Scientist: The site on the Toprim domain of RecR, a recombination protein from Fusobacterium nucleatum subsp. nucleatum, mixes oily side chains with charged ones and exposed backbone. How does a minibinder cover such a surface without leaving polar groups stranded away from water?

The target sequence is: RIICVVEESKDIMILEKTTKFRGVYHVLNGRLDPLNGITPNELNIKSLLERIAKDDIEEIILATNPNIEGETTAMYLAKLMKNFGIKITKLASGIP

The starting binder, 72 residues long, is: MIVRMTLREYLEMVLSYYAKQLGFNISFEDGEIIFETDDKSETAKRFKAFVELFKEFLKDEDDDDTIFYIEF

Predicted starting complex, target first:
């Protein structure tokens, strides 16, 4: 089972128009932003971890937006999940 | 195309890319992130805040053992 992590629910429609992925999505409802006080506690990360523990997840696809906030969020999640024994894939749109 | 990459390698690629886009210089030496600027703009302050956050991400010496896949 594969979960695709996005920042906002509108990102799902964009990914379904531009990719062949047709699996399950998890919506963080934001991204990390240290100057605006958006920390991990502000995001739907606890629920993501609970889904991973509950549903025997094989792969996480990090599909946050291609900006420094989205890349930071993706790296935080990758570090958080590094010891879970799951495949972590980051979509690198816009970076060569 | 799918590339295997450590968390540290990906972080360095991301910071290099965005520093270049903003006109800043950044370097990586002996596992340290080196960013120095005289720029007092809000853009520079914002980029510095993210650099400091990335330094915190990399304090764990296990970062080179983390492998994940990048799809271009």
């Amino acid at each position: 089972r594969i979960i695709c992590v996005v920042e906002e629910s509108k990102d799902i429609m964009i990914l379904e128009k531009t990719t062949k992925f047709r699996g399950v999505y998890h919506v963080l409802n934001g991204r990390l932003d240290p100057l605006n006080g958006i920390t991990p506690n502000e995001l739907n990360i606890k629920s993501l971890l609970e889904r991973i523990a509950k549903d025997d997840i094989e792969e996480i696809i990090l599909a946050t937006n291609p900006n420094i906030e989205g890349e930071t969020t993706a790296m935080y999640l990758a570090k958080l999940m590094k010891n879970f024994g799951i495949k972590i894939t980051k979509l690198a749109s816009g970076i060569p | 195309m799918i590339v295997r990459m450590t968390l540290r390698e990906y972080l360095e690629m991301v910071l290099s890319y965005y520093a270049k886009q903003l006109g800043f210089n950044i370097s990586f030496e002996d596992g340290e992130i080196i960013f120095e600027t005289d720029d007092k703009s809000e853009t520079a302050k914002r980029f510095k805040a993210f650099v400091e956050l990335f330094k915190e991400f990399l304090k764990d010496e296990d970062d080179d053992d983390t492998i994940f896949y990048i799809e271009f």

Colleague: We can compare each design with the current lead, the best so far. All structures and outcomes here are a computer model's estimates of the interface, not measurements.

Scientist: What does F54I do, in the binder's second helix?

Colleague: Predicted affinity stays about level. Phenylalanine lies against the target's T72 and M75, whereas the smaller isoleucine keeps only T72. The starting design remains the current lead.

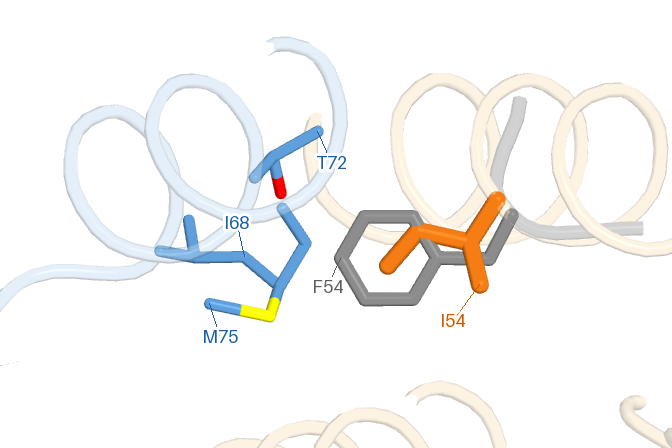
F54I beside target I68, T72 and M75, with the old side chain gray, the new one orange and target residues blue. Dashes in these pictures mark polar contacts in a single prediction; a bond that most other predictions lack is treated as absent in the text.

Scientist: And F68L, in the binder's fourth strand?

Colleague: That swap is predicted to boost binding, and it carries forward. The ring rests on the target's I88 and K90; leucine keeps I88 and trades K90 for M75. A flexible aliphatic side chain may fit better between those hydrophobic residues.

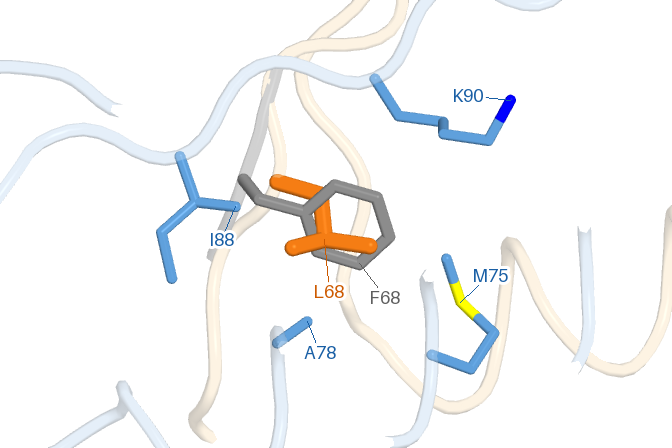
F68L with target M75, A78, I88 and K90.

Scientist: What about D60W, in a binder loop?

Colleague: Predicted binding is essentially unchanged, so D60 stays. Aspartate forms a salt bridge with the target's K82, while tryptophan lies against Y76, K79 and L80. The added nonpolar contact may roughly repay the lost charge pair.

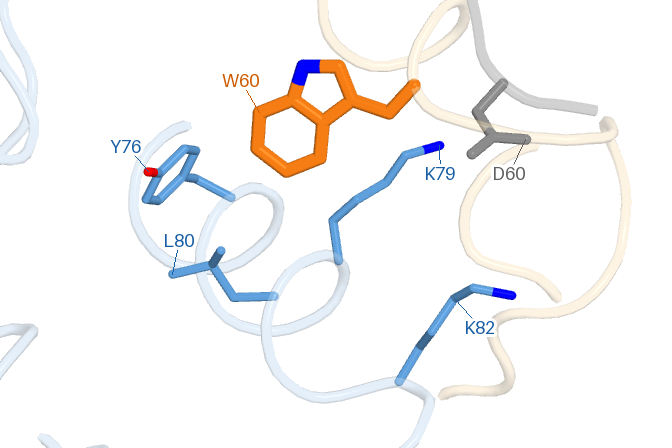
D60W with target Y76, K79, L80 and K82.

Scientist: How does R46I fare, in the binder's second helix?

Colleague: Predicted affinity falls, and the swap is dropped. Both side chains touch the target's L35, but only arginine forms salt bridges with its D33 and E69. Leaving those acids without their partner probably accounts for the cost.

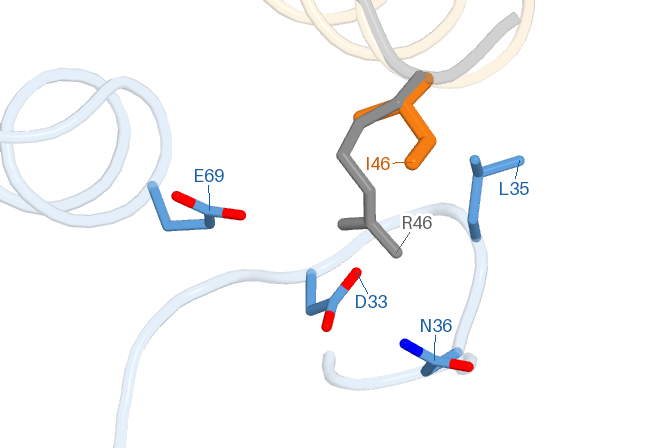
R46I with target D33, L35, N36 and E69.

Scientist: Suppose the binder's first helix takes L7Q.

Colleague: There is little predicted difference, and L7 stays. Leucine touches the target's M75 and K79. Glutamine lets go of K79 but still lies against M75 and hydrogen-bonds to its backbone, which may even out the exchange.

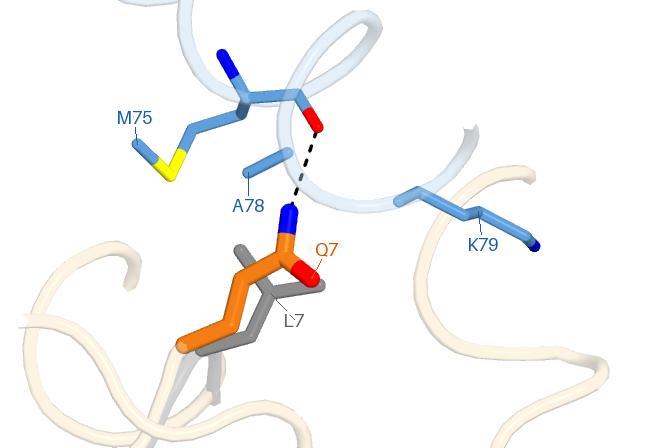
L7Q with target M75, A78 and K79.

Scientist: What happens with F50N, in the binder's second helix?

Colleague: This design is predicted to bind more tightly and becomes the current lead. Phenylalanine covers the target's P34, I68, E69 and T72. Asparagine keeps P34 and I68 and hydrogen-bonds to T72, so an amide seems to suit this partly polar patch. The gain comes even though binder R46 loses its contacts with target D33 and L35.

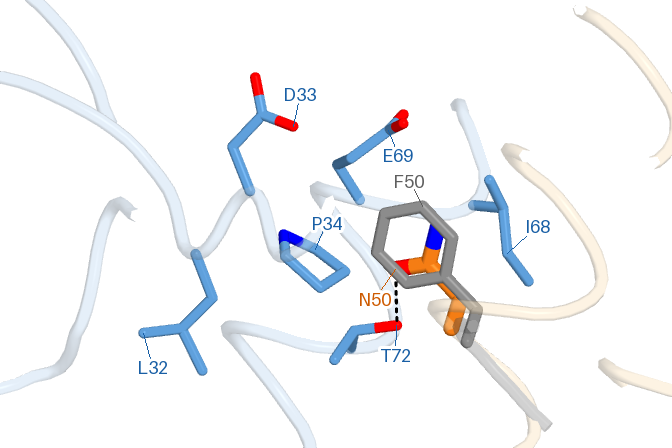
F50N with target L32, D33, P34, I68, E69 and T72.

Scientist: And F57I, farther along that helix?

Colleague: Predicted affinity rises, so the swap is kept. Isoleucine retains the target's M75 and Y76 and the backbone hydrogen bond to K79, and now leans on K79 in place of T72. Nearby salt bridges also rearrange: binder E61 pairs with target K82, while binder D63 releases target K79 and K82. The benefit could come from the local fit or from that loop.

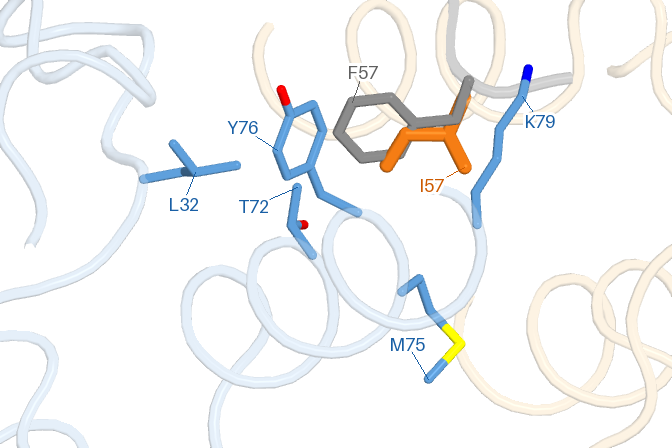
F57I with target L32, T72, M75, Y76 and K79.

Scientist: What does I70V do in the binder's fourth strand?

Colleague: It leaves predicted binding about where it was, and I70 stays. Isoleucine rests against the target's K90, whereas the shorter valine only grazes K90 and A92. Binder Y10 gains a hydrogen bond to that lysine, possibly compensating.

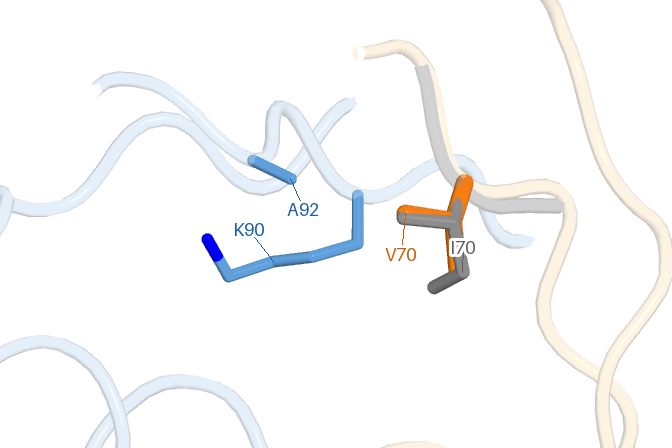
I70V with target K90 and A92.

Scientist: How about Y18S, in the binder's first helix?

Colleague: Predicted affinity hardly moves, so the current lead stands. Tyrosine hydrogen-bonds to the backbone of the target's P66 and N67 and lies against N67 and I68. Serine makes no lasting contact with the target. The contacts don't explain why losing so much costs so little.

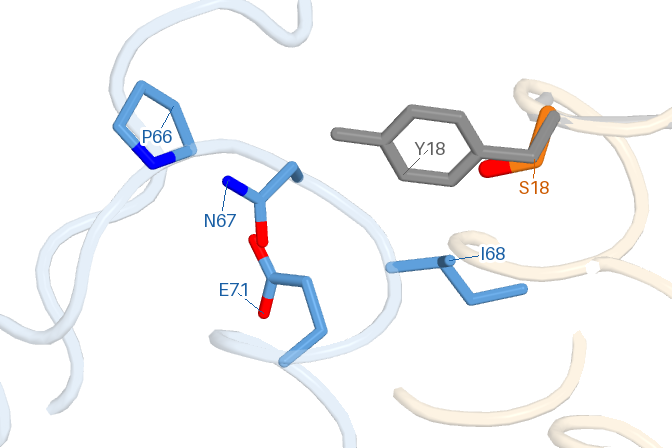
Y18S with target P66, N67, I68 and E71.

Scientist: Back in the binder's second helix, what about R46L?

Colleague: It is predicted to bind about equally well, and R46 stays. By now arginine's salt bridge is with the target's E69 alone, and leucine replaces it with packing against L35 and E69. There may be less to lose than with R46I, though both the replacement and its surroundings differ.

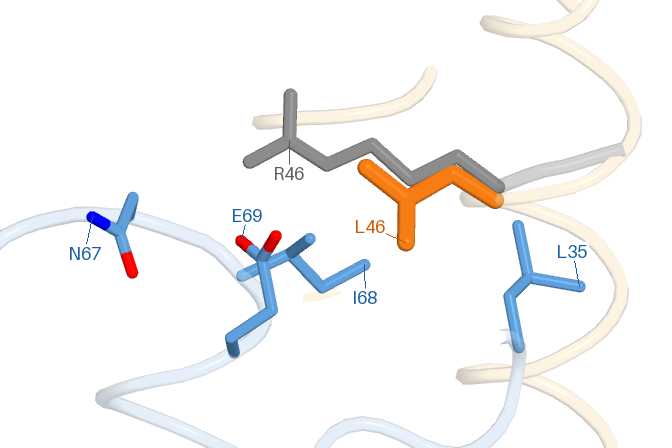
R46L with target L35, N67, I68 and E69.

Scientist: And E71D, in the binder's fourth strand?

Colleague: Predicted binding holds steady, and the swap is not adopted. Either residue touches the target's L91 and pairs backbone to backbone with K90 and A92. Shortening the side chain leaves those hydrogen bonds intact.

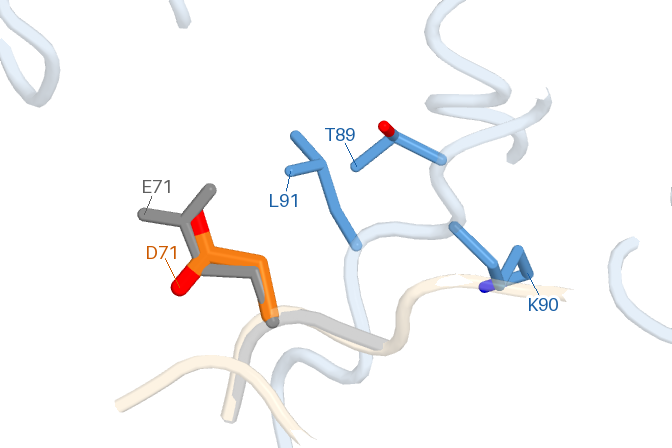
Binder E71D with target T89, K90 and L91.

Scientist: What does N50T do in the binder's second helix?

Colleague: It is predicted to diminish binding, so N50 stays. In the current lead, asparagine touches the target's P34 and I68 and hydrogen-bonds to both E69 and T72. Threonine keeps only I68. Polarity alone seems insufficient, and the amide's reach and geometry probably matter.

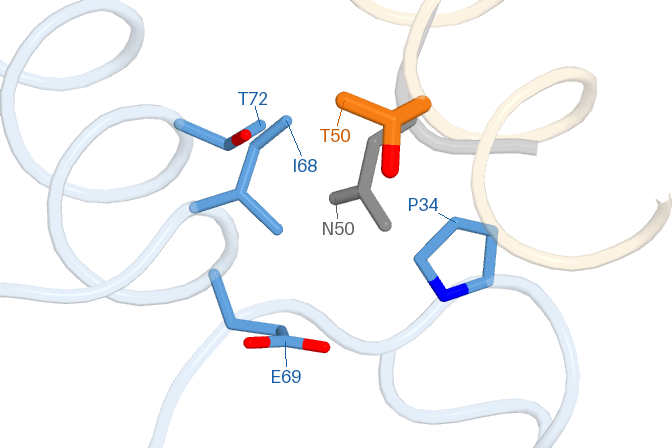
N50T with target P34, I68, E69 and T72.

Scientist: What if the binder's fourth strand takes E71N?

Colleague: The prediction is much the same as for the current lead, which stays. Backbone pairing with the target's K90 and A92 persists, as does contact with L91. Together with E71D, this suggests that the position works mainly through its backbone and needs no negative charge.

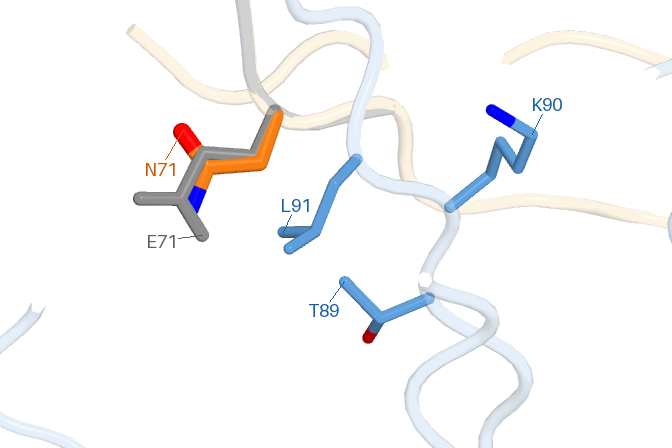
Binder E71N with target T89, K90 and L91.

Scientist: And Y69V, on the same strand?

Colleague: That design is predicted to bind more weakly and is set aside. Like tyrosine, valine touches the target's K87 and pairs with the backbone of I88 and K90, and it even adds T89. Elsewhere, binder F54 loses touch with target E71, but the contacts offer no clear explanation.

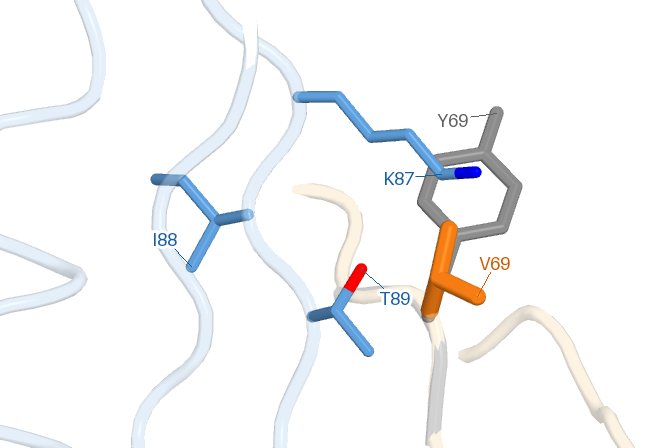
Y69V with target K87, I88 and T89.

Scientist: How does F54I fare in the second helix of the current lead?

Colleague: Here predicted affinity rises, and the swap carries forward. Phenylalanine touches the target's I68, E71 and T72; isoleucine keeps just T72, while binder N50 settles against target E69. The same swap is neutral in the starting design, so its value appears to depend on context. Having asparagine a helical turn away may matter, but binder positions 57 and 68 also differ.

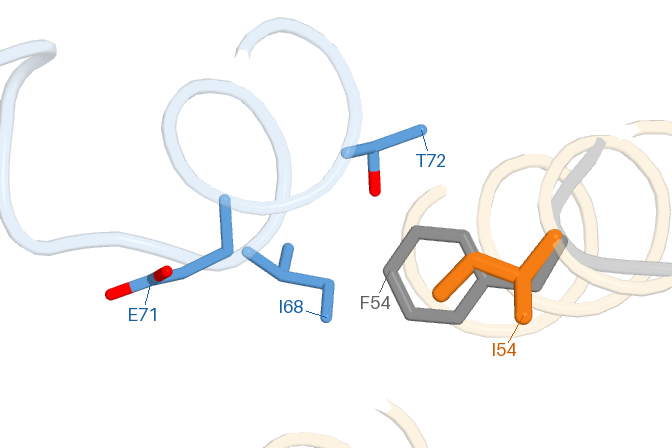
F54I with target I68, E71 and T72.

Scientist: What about Y10E, in the binder's first helix?

Colleague: The swap is predicted to diminish binding, and Y10 stays. Tyrosine hydrogen-bonds to the target's E71 and lies against E71, M75 and K90. Glutamate forms a salt bridge with K90, but gives up M75 and puts a negative charge beside target E71. Repulsion and lost contact probably outweigh the new pairing.

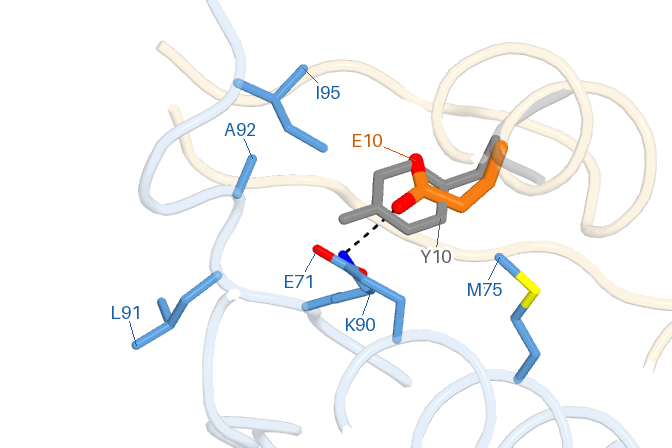
Y10E with target E71, M75, K90, L91, A92 and I95.

Scientist: What happens with L68W, in the binder's fourth strand?

Colleague: Predicted affinity falls sharply, so leucine is retained. Tryptophan abandons the target's M75 and I88 for L62, A78 and K90. The neighboring binder loop also loses its hold, with D65 parting from target K82 and T66 from target A78 and K82. The large ring is probably too bulky for this spot, consistent with leucine also outdoing phenylalanine.

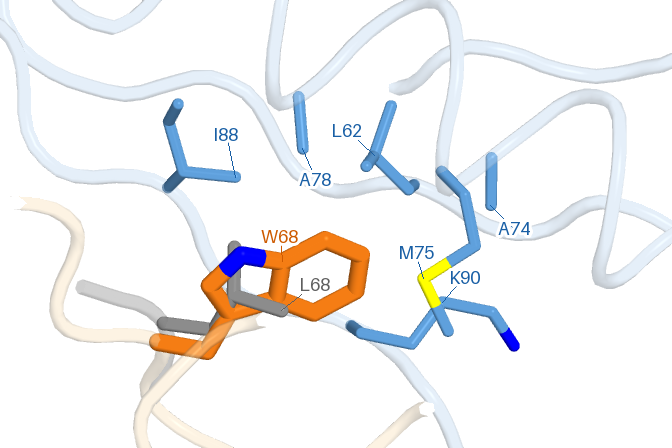
L68W with target L62, A74, M75, A78, I88 and K90.

Scientist: And K59W, in the loop after the binder's second helix?

Colleague: It is predicted to bind more weakly, and K59 stays. Both side chains merely brush the target's K79, so direct contact doesn't explain it. Contacts elsewhere come and go, with binder I57 losing target M75 and binder D65 losing target K82, which hints at an indirect effect.

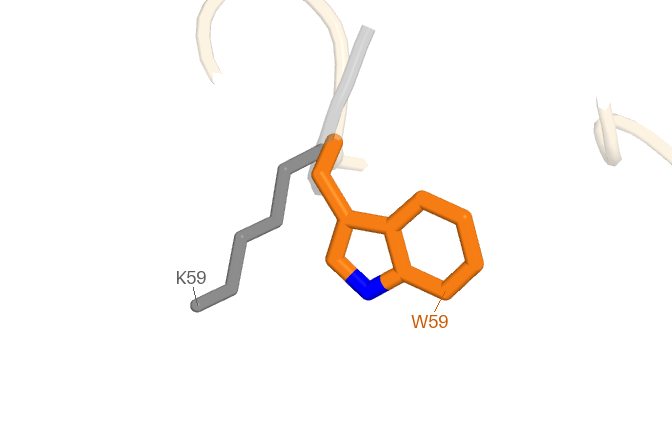
K59W, with no target residue near enough to be drawn.

Scientist: Which design comes out best overall?

Colleague: The one carrying F68L, F50N, F57I and F54I. It is predicted to bind far more tightly than the start, and its interface is modelled with confidence.

Its sequence is: MIVRMTLREYLEMVLSYYAKQLGFNISFEDGEIIFETDDKSETAKRFKANVELIKEILKDEDDDDTILYIEF

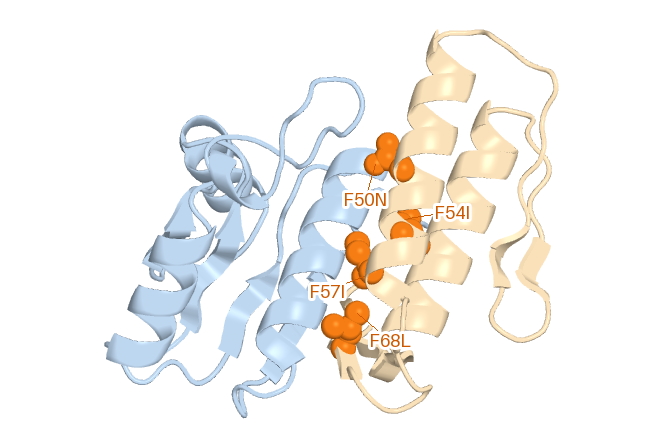
The whole final complex, with the target pale blue, the binder pale orange and side chains that differ from the start as orange spheres.

Scientist: So what does this target want from a binder?

Colleague: The predictions favor a strand paired with the target's exposed backbone, beside helices that cover its surface from I68 to K79. Binder positions 69 and 71 supply the pairing with target I88, K90 and A92. Position 71 accepts glutamate, aspartate or asparagine, while 69 does better with tyrosine than valine.

Around the target's T72, M75 and I88, they favor medium-sized aliphatic side chains over phenylalanine: leucine at binder position 68, isoleucine at 57 and, with the other swaps present, isoleucine at 54. The polar spots call for well-placed hydrogen bonds, from binder N50 to target T72 and from binder Y10 to target E71. Arginine at binder position 46 complements target E69, although leucine does about as well in a later design. Binder positions 7, 18, 60 and 70 each tolerate the swap tried.

What the predictions disfavor most is tryptophan at binder position 68. They also argue against an acid at 10, threonine in place of the amide at 50, tryptophan at 59, and isoleucine at 46 where arginine bridges the target's D33 and E69.